# Side-chain swaps in a minibinder for a rubrerythrin domain

Target, a rubrerythrin diiron-binding domain-containing protein from Thermotogota: MIGPRDLLNIALRIESTGYSYYKNLTEKTEGETKALFERLAEQERDHSRKFKEILEKYEQDLNPSDEVLGYLEALAEISIFPKLEETPPDDLREAVRRAIEVEKDSIVFYSEILSYVPEKEPVQTIIDEEKKHLRDLLRLEV

Starting binder, 64 residues: MTPEEAMALMKQTLERYKAKFEEQMANGTDGPKNPEARRIFAEFHKRRGEIIALYERLKREEAQ

The site is mostly helical. It spans a hydrophobic patch (target Y71, A74, L75, I78), a charged middle (target E101, K104, D105, E112) and a basic edge (target K131 and R135, beside L134). Two binder helices and a loop face it.

All structures and binding effects here, however plausible, are computed predictions and not measurements. Each variant is made from the running best and compared with it.

## The hydrophobic patch and the binder's loop

Binder F21 touches target I107, K131 and L134, and binder I52 touches target Y71. Are F21L and I52Y together expected to increase affinity?

Result: Yes, a large increase is expected, and both swaps carry forward. L21 keeps only target I107, while Y52 meets target E67, G70 and Y71 and hydrogen-bonds to the G70 backbone. Tyrosine's reach and hydroxyl may help, but neither swap is tested alone here.

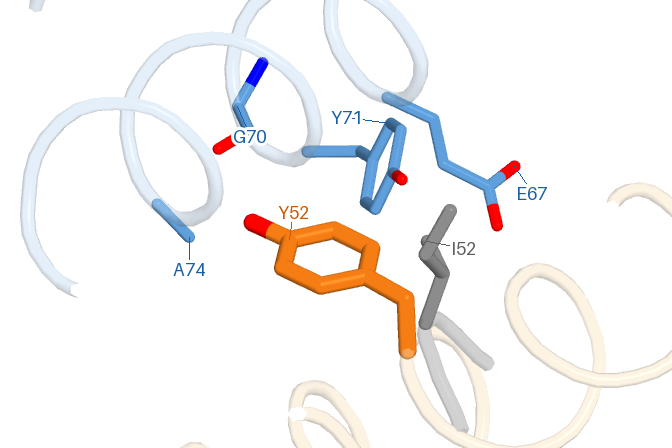
I52Y beside target E67, G70, Y71 and A74, with the old side chain gray, the new orange and target residues blue. Only one of the repeated predictions is pictured each time, with dashes for its possible hydrogen bonds; the description keeps to bonds found in a majority of the models.

Binder D30 forms salt bridges with target K131 and R135, and Y52 bonds to target G70. Is combining D30W with Y52I deleterious to binding?

Result: Yes, it is predicted to be highly deleterious. W30 rests on target K131 and K132 without salt bridges, and I52 reaches only target Y71. Either loss could be responsible.

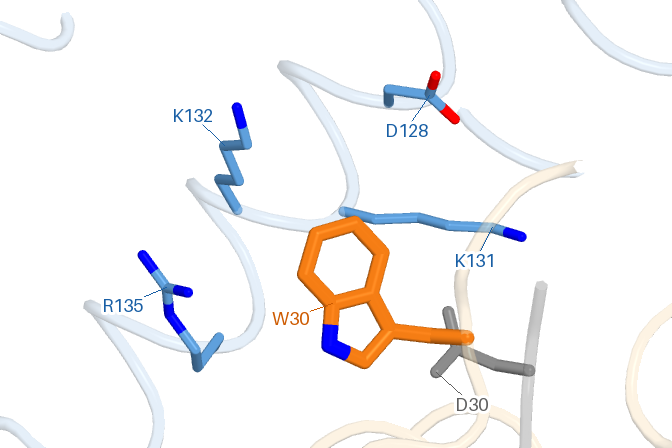
D30W beside target D128, K131, K132 and R135.

## The charged middle

Binder K18 pairs with target E101 and D105 and leans on K104, while binder P32 touches target Q124. Do K18T and P32R make a better binder?

Result: No, a worse one is predicted. T18 still touches target K104, and R32 target Q124. The lost salt bridges are a likely cause, though removing proline may also loosen the loop.

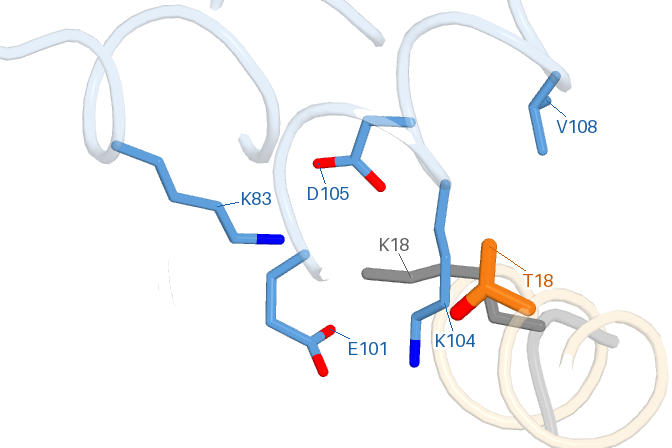
K18T beside target E101, K104 and D105.

Binder L14 lies against target L75 and V108. Is the L14H variant a weaker or stronger partner?

Result: Stronger, by prediction, and it becomes the running best. H14 keeps both contacts, adds target S79 and hydrogen-bonds to target D105. Histidine may suit this border between nonpolar and charged surface.

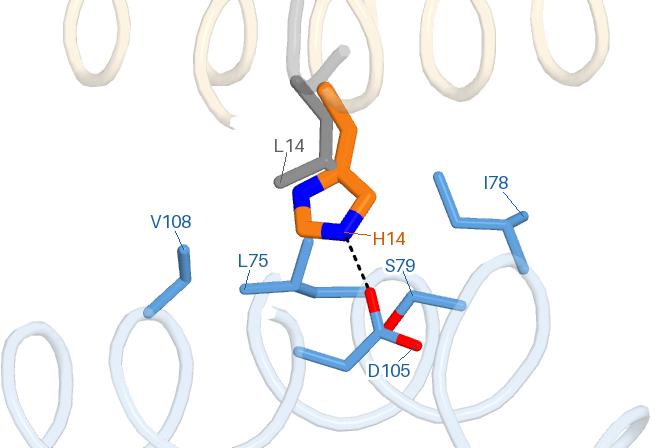
L14H beside target L75, S79, D105 and V108.

## Along the first helix and into the loop

Binder M10 covers target Y71, A74, L75 and I78, and binder D30 pairs with target K131 and R135. Are M10V and D30Y expected to raise affinity?

Result: No; a large decrease is expected. The variant cannot be placed reliably on the target. Valine's shorter reach and the loss of the loop's negative charge are both plausible causes.

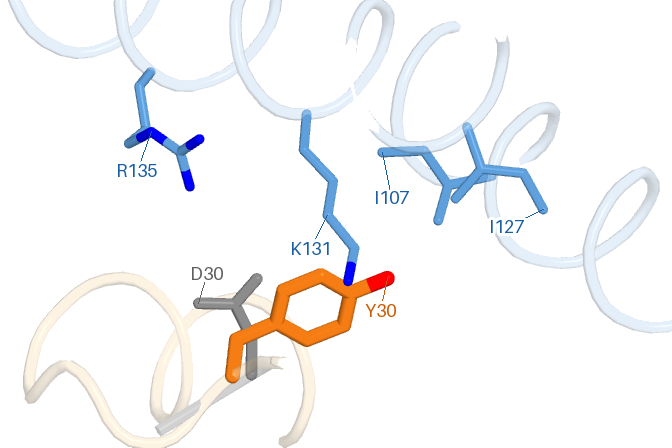
D30Y laid onto the earlier design's pose, near target K131 and R135.

Binder M7 touches target A74, while H14 touches target L75, S79 and V108 and bonds to D105. Are M7K and H14K deleterious together?

Result: Yes, deleterious in the prediction. K7 meets target I78. K14 pairs with target D105 and bonds to the S79 backbone, but sits near target K83. That like charge may hurt, as may binder M10's lost contacts with target Y71, A74 and L75.

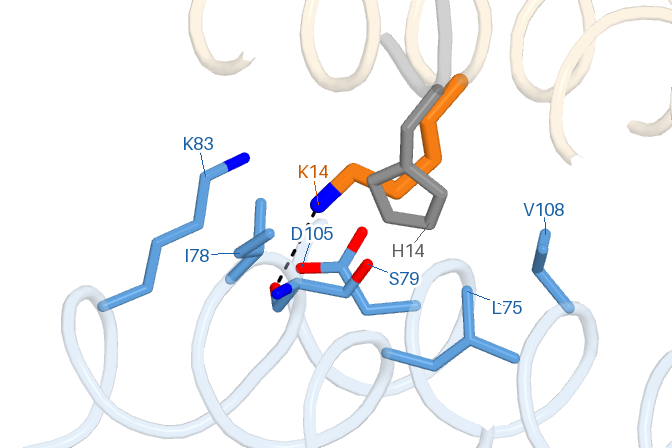
H14K beside target S79, K83 and D105.

Binder M25 nestles against target K131, L134 and R135. Does M25K make a better binder?

Result: No, a far worse one is predicted. No dependable bound arrangement emerges. Lysine would bring positive charge between two basic target residues, which probably repel it.

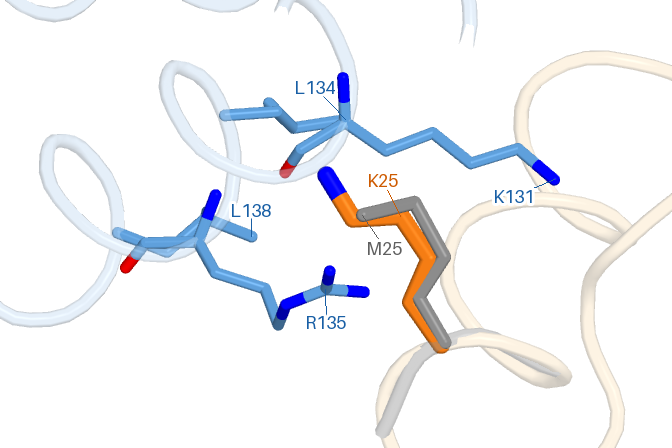
M25K laid onto the earlier design's pose, near target K131, L134 and R135.

Binder M7 rests on target A74. Is the M7L variant a weaker or stronger partner?

Result: Apparently neither, as modelled, so M7 stays. L7 only grazes target I78, suggesting that this position contributes little.

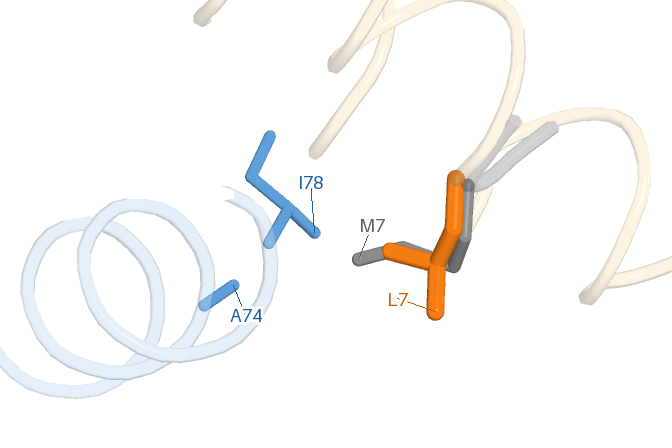
M7L beside target A74 and I78.

Binder E15 sits near the like-charged target E101 and D105, and binder E22 forms a salt bridge with target K104. Are E15H and E22F expected to increase affinity?

Result: No; a large decrease is expected. H15 makes no lasting contact, and F22 lies against target K104 and L138. Losing the salt bridge may outweigh any relief of repulsion, though the two swaps' effects cannot be separated.

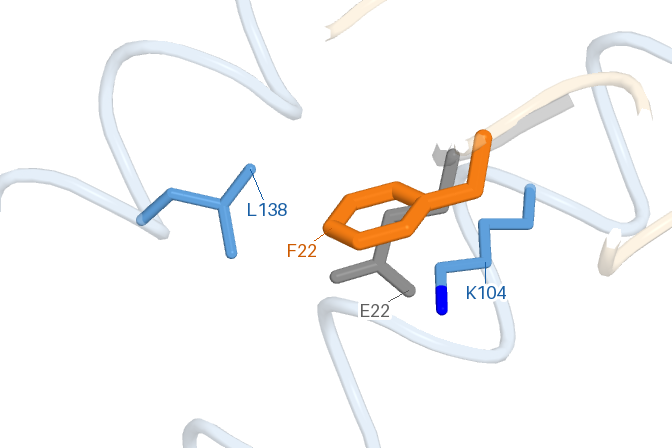
E22F beside target K104 and L138.

## Across both helices

Binder Y52 lies over target G70, Y71 and A74. Is Y52H deleterious to binding?

Result: Yes, severely so in the prediction. H52 keeps only target Y71, and the binder shifts, with M10 leaving target A74 and L75. Tyrosine's larger ring probably seats this end in a way that histidine, like isoleucine, cannot.

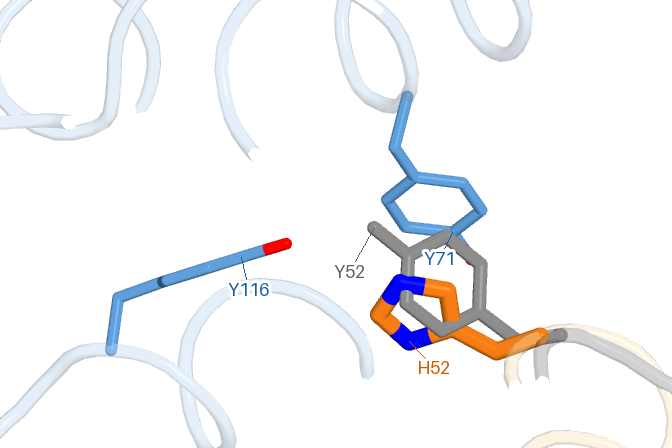
Y52H near target Y71 and Y116, with the old binder laid onto the new pose.

Binder K18 bridges target E101 and D105. Does K18H make a better binder?

Result: No, a much worse one is predicted. H18 touches target K104 and hydrogen-bonds to D105, but forms no salt bridge. As with threonine, a shorter, largely uncharged side chain seems a poor match for the two acids.

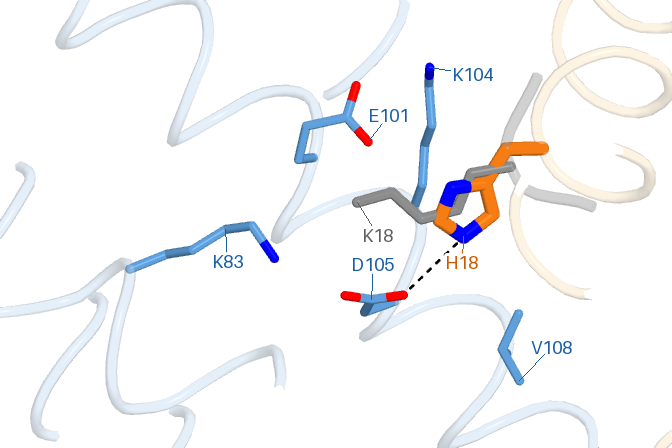
K18H beside target E101, K104 and D105.

Binder M25 touches target K131, L134 and R135, while R48 hydrogen-bonds to target Y71 and pairs with target E112. Is the variant with M25V and R48M a weaker or stronger partner?

Result: Stronger, the prediction suggests, and both swaps carry forward. V25 keeps the same neighbors, and M48 touches target Y71 without either polar bond. Binder L21 gains target K104, while M10 and H14 lose some contacts. These changes do not readily explain the gain or assign it to one swap.

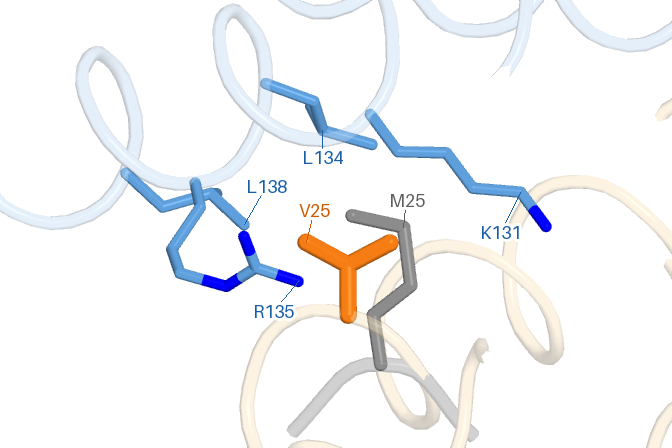
M25V beside target K131, L134, R135 and L138.

Binder F41 rests on target S111 and E112. Is F41Q expected to increase affinity?

Result: No; little change is expected, and F41 stays. Q41 just brushes target S111, so aromatic packing on this polar spot seems dispensable.

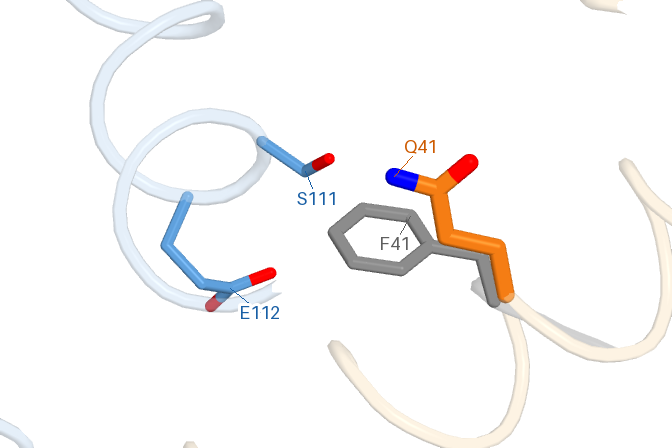
F41Q beside target S111 and E112.

## The first helix's contact face

Binder K18 pairs with target E101 and D105, and V25 touches target K131, L134 and R135. Are K18D and V25E deleterious together?

Result: Yes, a heavy loss is predicted. The binder finds no reliable placement. D18 would face two target acids, and E25 would put a charge against the nonpolar target L134, despite the basic residues nearby. Either could contribute.

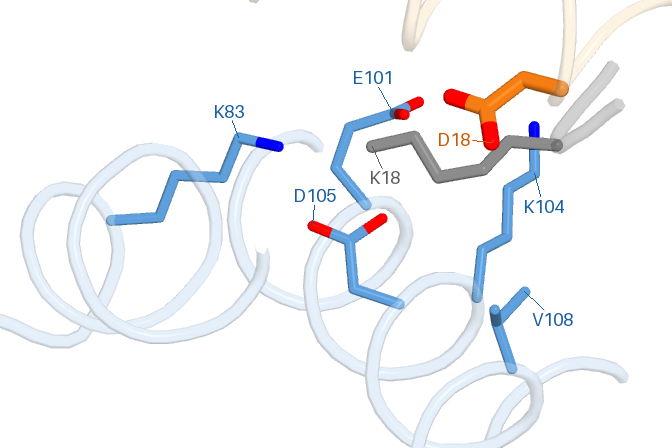
K18D beside target E101, K104 and D105.

In the running best, binder H14 now touches only target I78. Does H14I make a better binder?

Result: No, it is predicted to be about the same, and H14 stays. I14 meets target L75 and I78. With histidine's bond to target D105 already absent in this design, nonpolar packing may serve equally well.

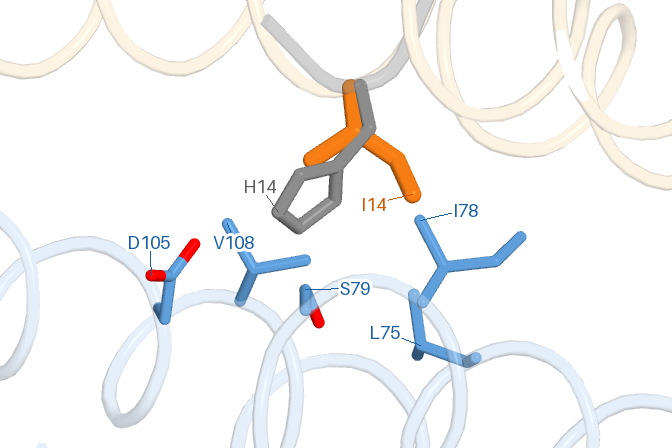
H14I beside target L75, I78 and D105.

Binder T2 has no lasting target contact, and M10 now touches only target Y71. Is the variant with T2S and M10F a weaker or stronger partner?

Result: Apparently neither, as computed, and neither swap is kept. S2 stays off the target. F10 spreads over target Y71, A74, L75 and I78, while binder M7 loses I78. The wider coverage brings no evident benefit.

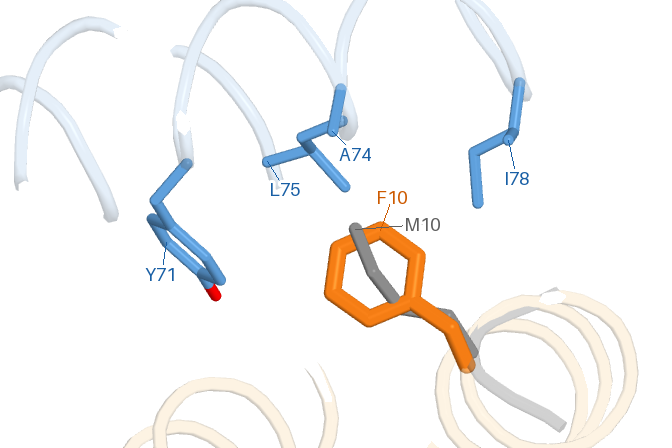
M10F beside target Y71, A74, L75 and I78.

## The whole interface

The overall best carries L14H, F21L, M25V, R48M and I52Y. It is predicted to bind far better than the start, with a confidently modelled interface.

Its sequence: MTPEEAMALMKQTHERYKAKLEEQVANGTDGPKNPEARRIFAEFHKRMGEIYALYERLKREEAQ

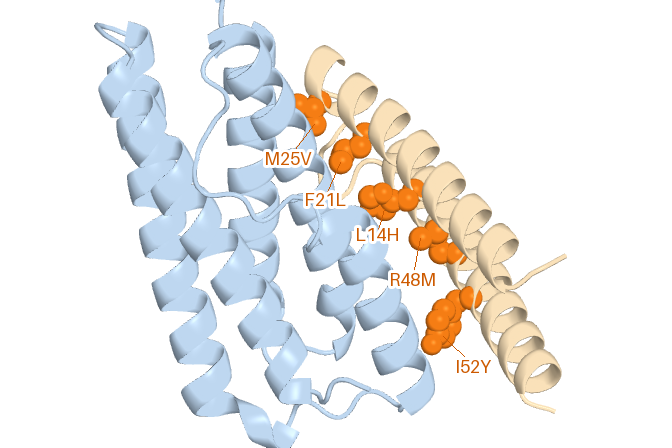
The final complex, with the target pale blue, the binder pale orange and side chains that differ from the start as orange spheres.

What does this target want from a binder? The predictions most clearly favor tyrosine at binder position 52, over target G70, Y71 and A74, and lysine at 18, reaching target E101 and D105. They also favor a nonpolar side chain at 25, against target K131, L134 and R135. Paired swaps suggest keeping binder E22 and D30 as acids opposite target K104 and R135. Binder L21, V25 and M48 belong to favored variants, though their separate contributions are unknown.

Binder position 14 favors histidine over leucine, with isoleucine matching histidine in the final setting. Position 10 accepts methionine or phenylalanine, 7 accepts leucine, and 41 accepts glutamine. The predictions disfavor a smaller side chain at 52, loss of positive charge at 18, lysine at 25, and variants that trade the salt bridges at 22 or 30 for aromatic bulk.